The target is oligoribonuclease from Actinomycetes.

Target sequence: MSISSERIVWIDCEMTGLDVEDDALVEVGVLVTDADLNILGSGVEFVIKPGDESPAGALENMNDFVRSMHEASGLLPDIEHGVSMDYAQEQVLRYIKKYVPV

Starting nanobody, numbered sequentially along the chain: QVQLVESGGGLVQAGGTLKLSCAASGSTRGIVQMAWYRQAPGKQRELVASILKFGATAYADSVKGRFTISKDNAENTLYLRMNSLKPEDTAVYYCKAIKLYGPDSYDYWGQGTQVTVSS

Computed backbone of the complex, before any changes:
Amino acid sequence: MSISSERIVWIDCEMTGLDVEDDALVEVGVLVTDADLNILGSGVEFVIKPGDESPAGALENMNDFVRSMHEASGLLPDIEHGVSMDYAQEQVLRYIKKYVPV
Amino acid sequence: QVQLVESGGGLVQAGGTLKLSCAASGSTRGIVQMAWYRQAPGKQRELVASILKFGATAYADSVKGRFTISKDNAENTLYLRMNSLKPEDTAVYYCKAIKLYGPDSYDYWGQGTQVTVSS
Repeated sequence: MSISSERIVWIDCEMTGLDVEDDALVEVGVLVTDADLNILGSGVEFVIKPGDESPAGALENMNDFVRSMHEASGLLPDIEHGVSMDYAQEQVLRYIKKYVPV
Repeated sequence: QVQLVESGGGLVQAGGTLKLSCAASGSTRGIVQMAWYRQAPGKQRELVASILKFGATAYADSVKGRFTISKDNAENTLYLRMNSLKPEDTAVYYCKAIKLYGPDSYDYWGQGTQVTVSS
């Protein structure tokens, strides 16, 4: 009998750059899996449109490497239709709380 | 929409090697897991190996040490290298991708490729 009840939380973030003060979060993805990598629930993924809480010019001031990376992945054009940071945070926490035991 | 196309199946002698490919096309951003499943005649489809976008891999016990899953992100192609093949590995092999969008996930499946291992 397998006794593993492990839950692993996998988090991926995309940003306009690596500077915590000058850059903004533009995408978050979260999975909860068991030890065999079975995804619990559906997972969540949100593209985030930076609002007034974000550093001014974060989108405009991306360096060429980061901009090219997000353009190639298809993320860059989706940012204008992203959700708010607060909405994404609420949904991520709801998902984690549902599948990760207290 | 994601399309998955498998290739590389065929007939091989026991002990042989095959490499399966699964080319992913369409809207592939948001894929968080890819996997190989197989289905032998009269049996249920079973997980063979999986890989998360983060690089972590998992294998069914029956294939550990013989099969290797890998992914080429530049080509959006999933691979399964199958060594030391046995007659019981005979099955249709399917590629699966799981893509996230908001609070929802979506499963995509290929059409399958036949692998036959003769004794």

None of these binders has been made or assayed, so every structure and every effect on binding is a prediction.

What happens when A58L enlarges a small side chain in the nanobody's CDR2?

Result: The variant is predicted to bind worse. A58 rests against target L37, and with leucine there the nanobody cannot be placed reliably. The spot may have little room for a larger group. The starting design remains the incumbent, the best so far and the base for the next step.

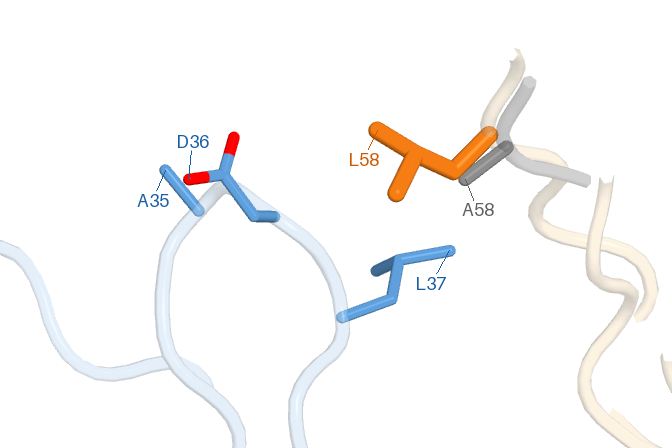
A58L beside target A35, D36 and L37, with the old side chain gray, the new one orange and target residues blue. Dashes in these pictures mark polar contacts in a single prediction; the text counts only contacts that most of the models share.

How does T57M, one position earlier in CDR2, fare?

Result: Predicted binding is about the same, and the incumbent stays. Threonine only grazes target L37, and the longer methionine does no more.

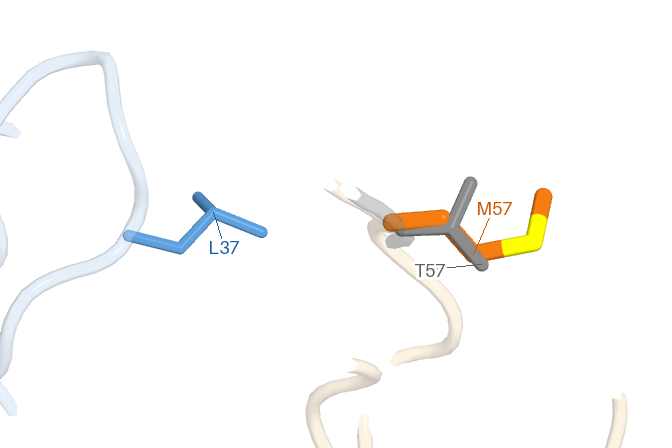
T57M with target L37.

And if that side chain shrinks instead, with T57A?

Result: This is expected neither to help nor to hurt, and it is not kept. Alanine still just brushes target L37, while binder I98 loses its contact with target I39. With both a longer and a shorter residue tolerated, position 57 seems to contribute little.

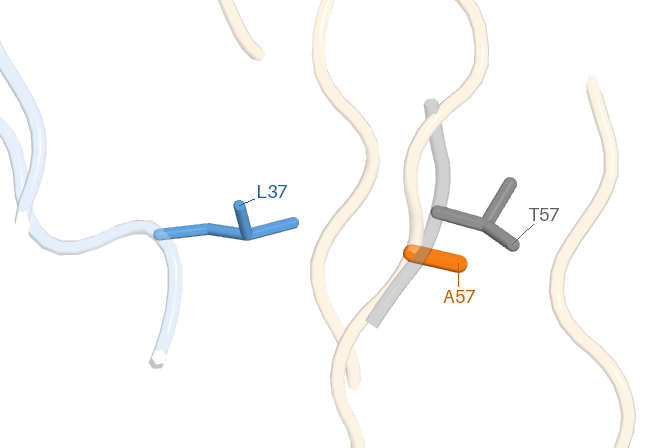
T57A with target L37.

What does R29I+F54M do, removing a charge from CDR1 and a ring from CDR2?

Result: The pair is expected to reduce affinity and is dropped. In the incumbent, R29 forms salt bridges with target E27, E45 and D78 and lies against S73, G74 and L75, while binder F54 covers target W10, I11 and D12. The variant has no dependable modelled arrangement. Isoleucine cannot pair with acidic groups, which is a plausible cost, but this step does not separate the substitutions.

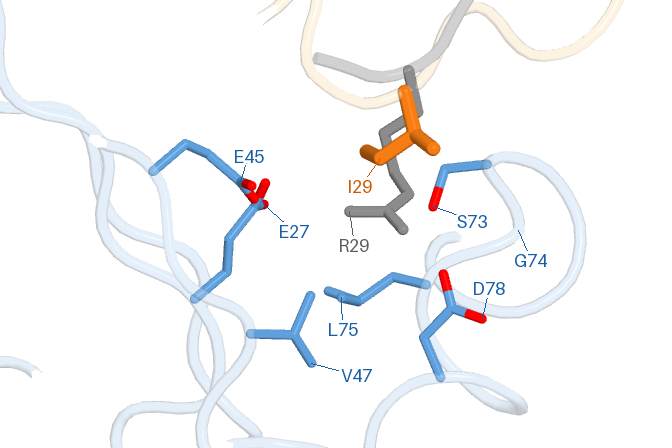
R29I among target E27, E45, S73, L75 and D78.

Does removing a hydroxyl from CDR3, through S105A, matter?

Result: Expected affinity hardly moves, so serine stays. S105 touches target S42, whereas alanine has no lasting partner. Elsewhere, binder L100 trades target G43 and V44 for I39, binder Y101 gains target E45, and binder R29 loses target G74. These shifts may roughly cancel.

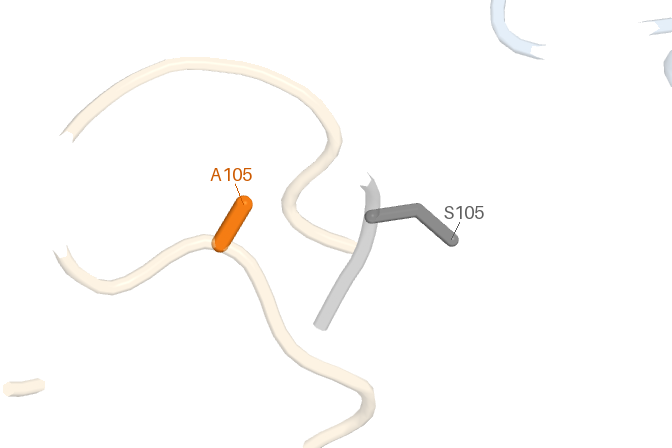
S105A, with the old binder laid onto the new pose and no target residue near enough to draw.

What about R29N+F54L, which puts an amide in CDR1 and a branched hydrocarbon in CDR2?

Result: This combination is predicted to destabilize the complex, and the incumbent holds. N29 hydrogen-bonds to target E27, makes a backbone hydrogen bond with S73 and touches L75, but the arginine's salt bridges are gone. L54 keeps target W10 and D12 while losing I11. Binder K53 adds packing against target D12 and a salt bridge to E14, apparently too little to compensate.

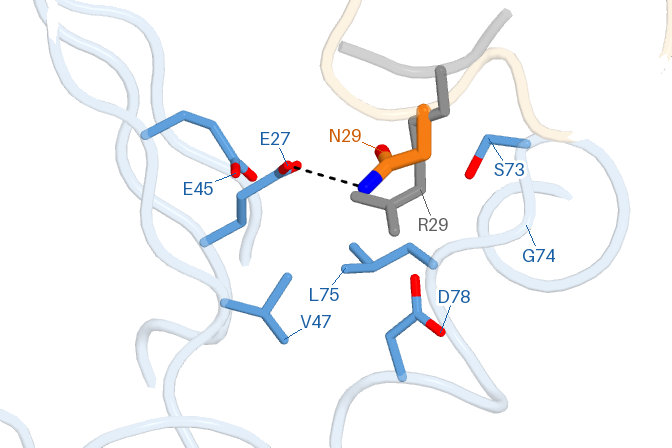
R29N among target E27, E45, S73, L75 and D78.

Suppose F54G alone removes the CDR2 side chain altogether. What then?

Result: The variant is predicted to bind about as well as the incumbent, which is retained. Glycine gives up the ring's contacts with target W10, I11 and D12, and binder A58 picks up target D36. The contacts do not explain why this costs so little. Such tolerance suggests that losing R29 is the larger problem in both earlier pairs.

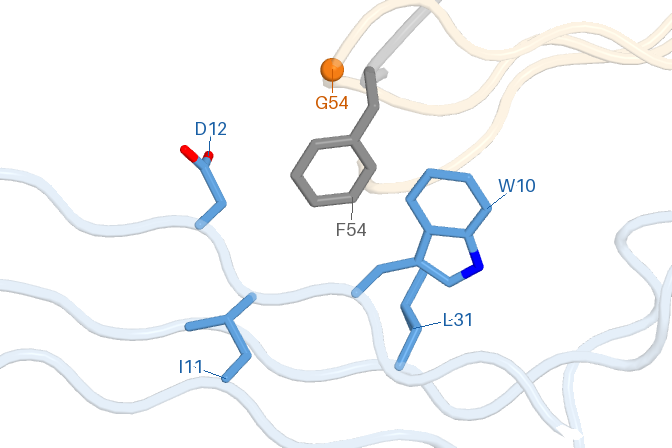
F54G with target W10, I11, D12 and L31.

What follows when G102W puts the largest side chain in place of a CDR3 glycine?

Result: Predicted stability is essentially unchanged, and glycine stays. G102 makes a backbone-to-backbone hydrogen bond with target E45. Tryptophan instead lies against target V44, F46 and Q91. Binder F54 gains target L31, but binder R29 loses target L75 and binder L100 loses target V44 and E45. The new packing seems only to offset what is lost.

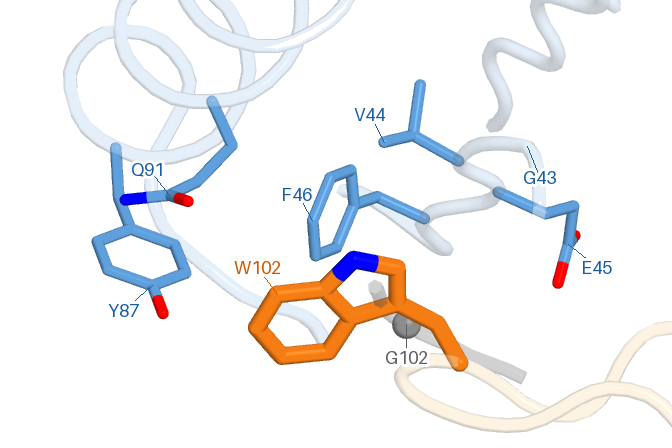
G102W near target V44, E45, F46, Y87 and Q91.

How does R29Q, a long but neutral side chain in CDR1, compare with arginine?

Result: It is expected to hurt, so R29 is kept. The modelled nanobody no longer settles into a clear position. Glutamine can donate hydrogen bonds but cannot form salt bridges with target E27, E45 and D78. This step isolates position 29 and supports the inference that the acidic patch favors a positive charge.

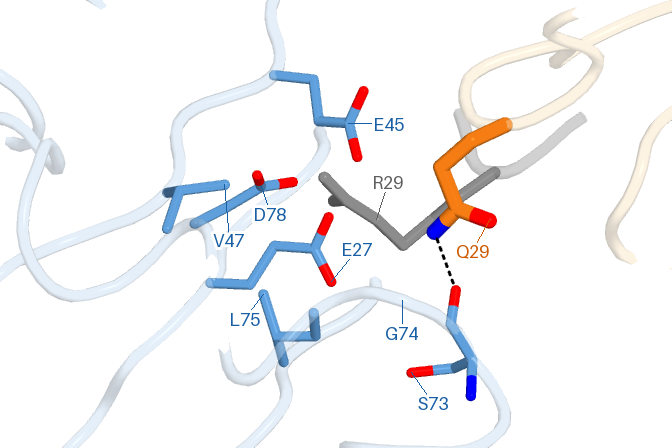
R29Q among target E27, E45, S73, L75 and D78.

What comes of adding hydrophobic bulk to CDR1 and CDR3 with V32I+L100F?

Result: The design is predicted to bind worse and is set aside. V32 and L100 both meet target L31, and L100 also lies along the target's G43, V44 and E45. No trustworthy placement emerges for the larger pair. Crowding around L31 is possible, though neither substitution can be blamed individually.

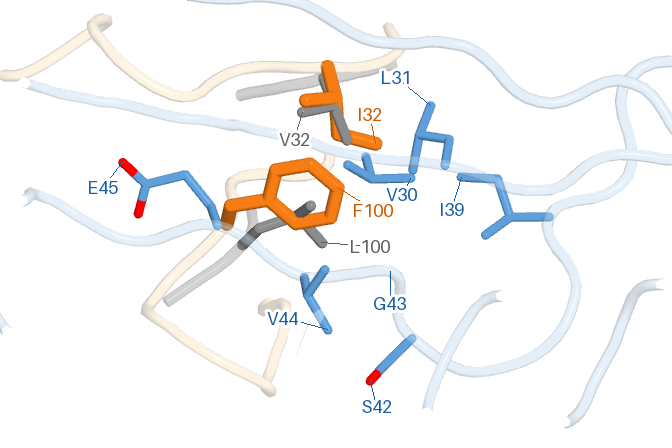
V32I+L100F with target L31, I39, G43, V44 and E45.

What is the effect of L52Y, an aromatic ring for a CDR2 leucine?

Result: It is expected to reduce affinity greatly, and leucine remains. L52 nestles against target W10 and L37, whereas the tyrosine variant's position on the target is uncertain. A longer, rigid side chain with a polar tip probably fits this hydrophobic spot poorly.

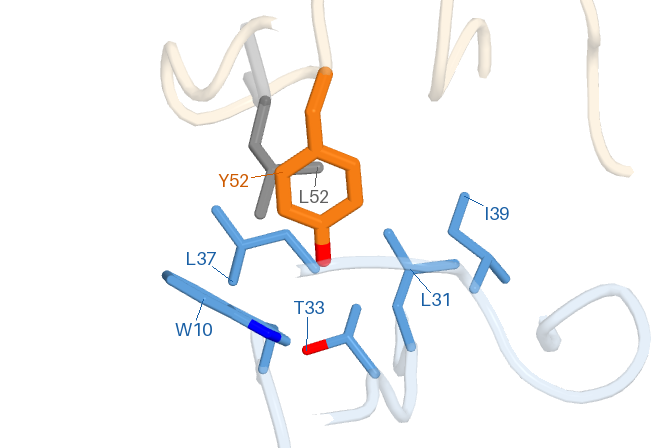
L52Y with target W10, L31, T33, L37 and I39.

And R29D+A56N, reversing a CDR1 charge while adding an amide to CDR2?

Result: Together they are predicted to destabilize the complex severely, and neither is kept. The model is too uncertain to show new contacts. Aspartate would likely be repelled by the target acids that pair with R29, and asparagine brings a polar group to where A56 meets target W10 and L37. Either or both could contribute.

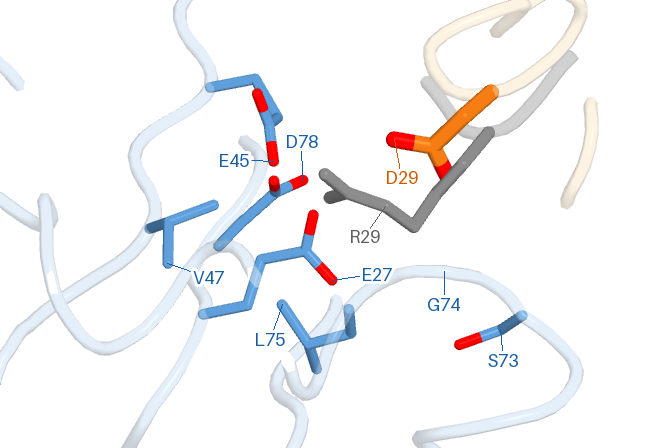
R29D among target E27, E45, S73, L75 and D78.

What happens when S50K+A56P brings a lysine and a proline into CDR2?

Result: This design is predicted to bind better and becomes the incumbent. S50 scarcely reaches target L37, but K50 packs against it and hydrogen-bonds to the backbone of target D36 and L37, as well as to N38. P56 keeps alanine's contacts with target W10 and L37, while binder Q33 loses its hydrogen bond to the L37 backbone. Lysine's reach is an attractive explanation, yet proline may also stiffen the loop, so the credit belongs to the pair.

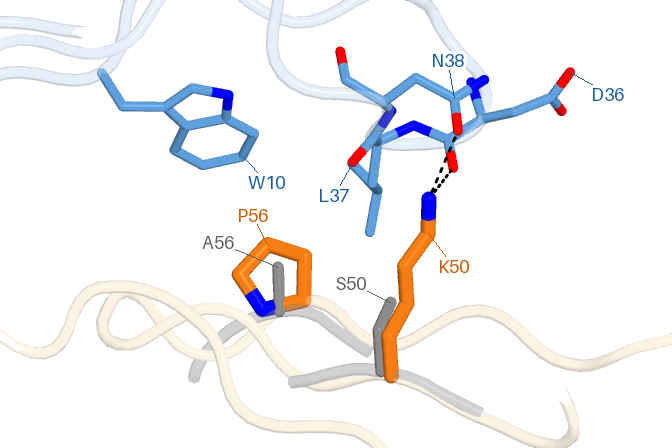
S50K+A56P with target W10, D36, L37 and N38.

On this new background, what does the smaller, more polar I98T do in CDR3?

Result: The substitution is expected to hurt and is not carried forward. I98 leans on target I39, whereas threonine makes no persistent contact. Losing that small hydrophobic patch may be the cost, although the same contact disappears with T57A without a clear penalty.

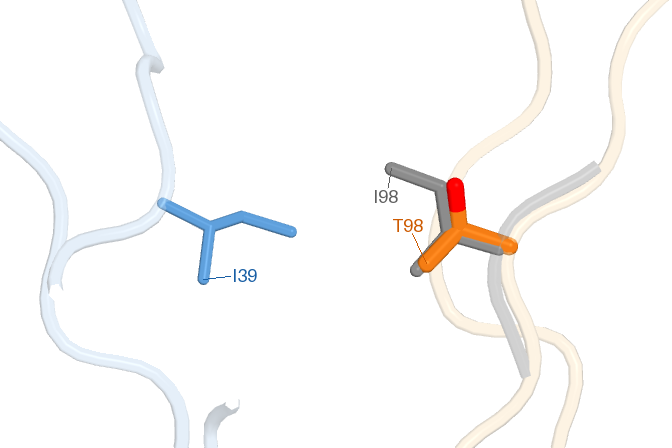
I98T with target I39.

How does CDR3 respond to an amide side chain, with G102N?

Result: The variant is predicted to bind worse, leaving the incumbent in place. Instead of glycine's backbone-to-backbone bond, asparagine makes its own hydrogen bond to the target E45 backbone and touches E45 and F46. Binder P103 loses target F46, and binder K53 gains packing against target D12. Asparagine may compete with its neighbor for F46. Size alone is an unlikely cause, since tryptophan is tolerated here in the starting design.

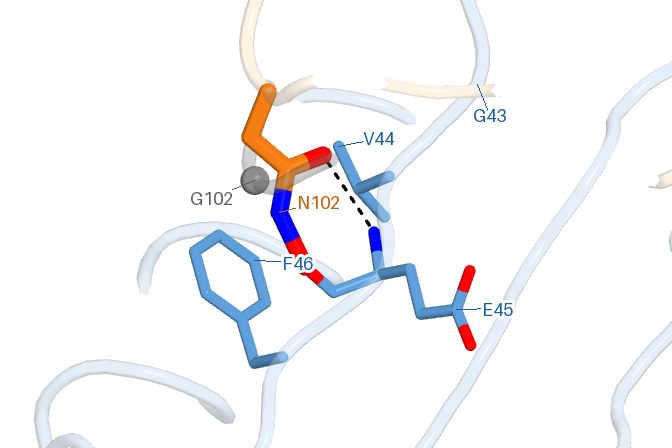
G102N with target G43, V44, E45 and F46.

What if P103T replaces the adjacent CDR3 proline?

Result: This is expected to enhance affinity, and T103 joins the incumbent. Proline and threonine both sit against target F46, so the contacts do not account for the gain. Releasing proline's backbone constraint might let the loop lie more comfortably.

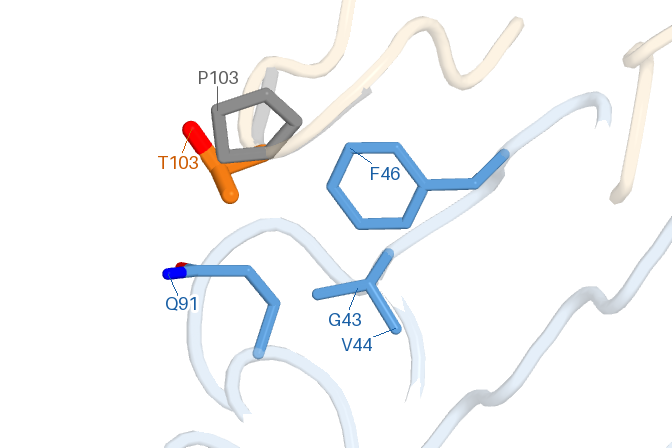
P103T with target G43, V44, F46 and Q91.

Where does shortening a CDR3 side chain with L100V lead?

Result: Valine is predicted to stabilize the complex and is carried forward. In the incumbent, L100 touches target L31, G43 and E45. V100 exchanges L31 for V44, and binder T103 gains a backbone hydrogen bond to target S42. The compact, beta-branched residue may help the loop settle along the target strand.

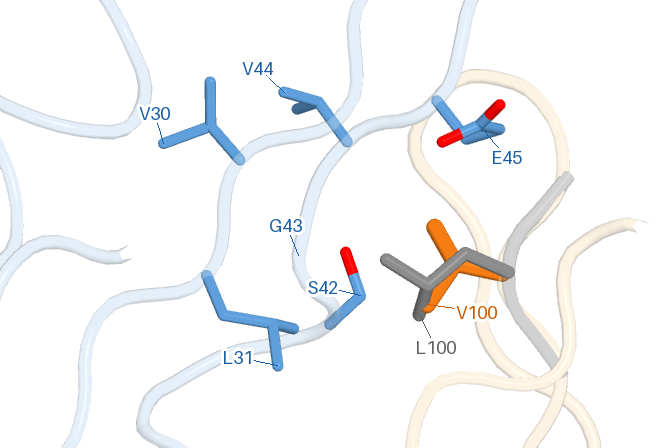
L100V with target L31, S42, G43, V44 and E45.

What do two aromatic residues in CDR3, V100Y+G102W, bring?

Result: The design is predicted to bind far worse, and the incumbent stands. Y100 reaches target L31 and keeps G43 but loses V44 and E45. W102 retains the backbone bond with target E45 and lies against F46, V83 and Y87, while binder T103 loses F46. G102W alone is neutral in the starting design, which casts suspicion on tyrosine or the combined bulk, but the surrounding loop now differs.

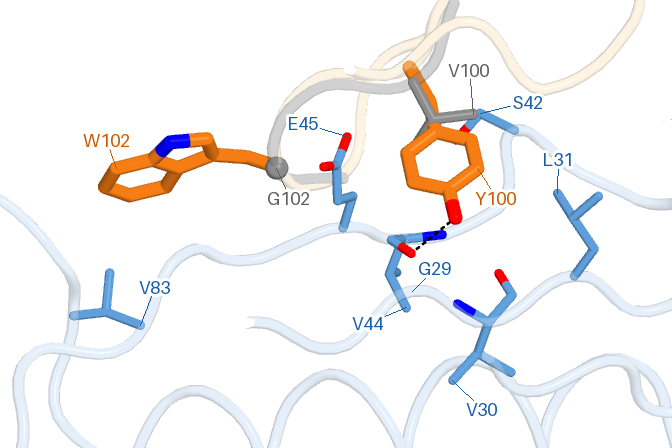
V100Y+G102W near target L31, S42, V44, E45 and V83.

The best design overall carries S50K+A56P+L100V+P103T and is predicted to bind far better than the starting nanobody, with a confidently modelled interface.

Final sequence: QVQLVESGGGLVQAGGTLKLSCAASGSTRGIVQMAWYRQAPGKQRELVAKILKFGPTAYADSVKGRFTISKDNAENTLYLRMNSLKPEDTAVYYCKAIKVYGTDSYDYWGQGTQVTVSS

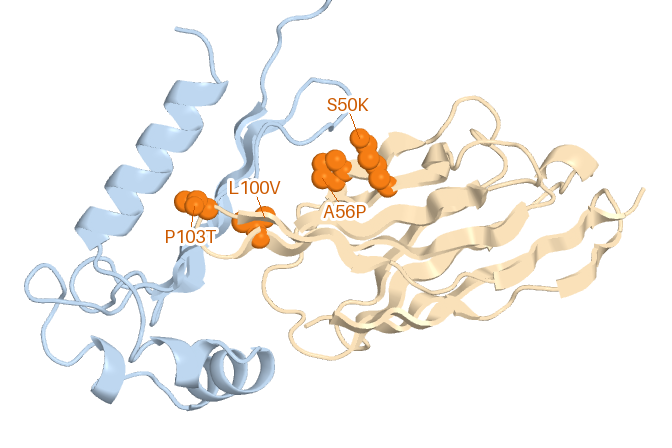
The whole final complex, with the target pale blue, the binder pale orange and side chains that differ from the start as orange spheres.

So what does this target want from a binder? In CDR1, the predictions favor arginine at 29, facing target E27 and D78, with V32 against target L31. In CDR2, they favor K50 together with P56: a long hydrogen-bond donor for the target's D36 to N38 loop, and a compact nonpolar residue that joins L52 against target W10 and L37. Binder K53 pairs with target D12, though it is never varied. In CDR3, they favor isoleucine at 98, valine at 100 along target G43 to E45, glycine at 102 bonded to the target E45 backbone, and threonine at 103 against target F46.

Binder positions 54, 57 and 105 tolerate the single substitutions tried. The predictions argue against removing or reversing the charge at 29, and against tyrosine at 52, leucine at 58, threonine at 98 and asparagine at 102. Aromatic residues at 100 also look unfavorable, although they appear only alongside other substitutions.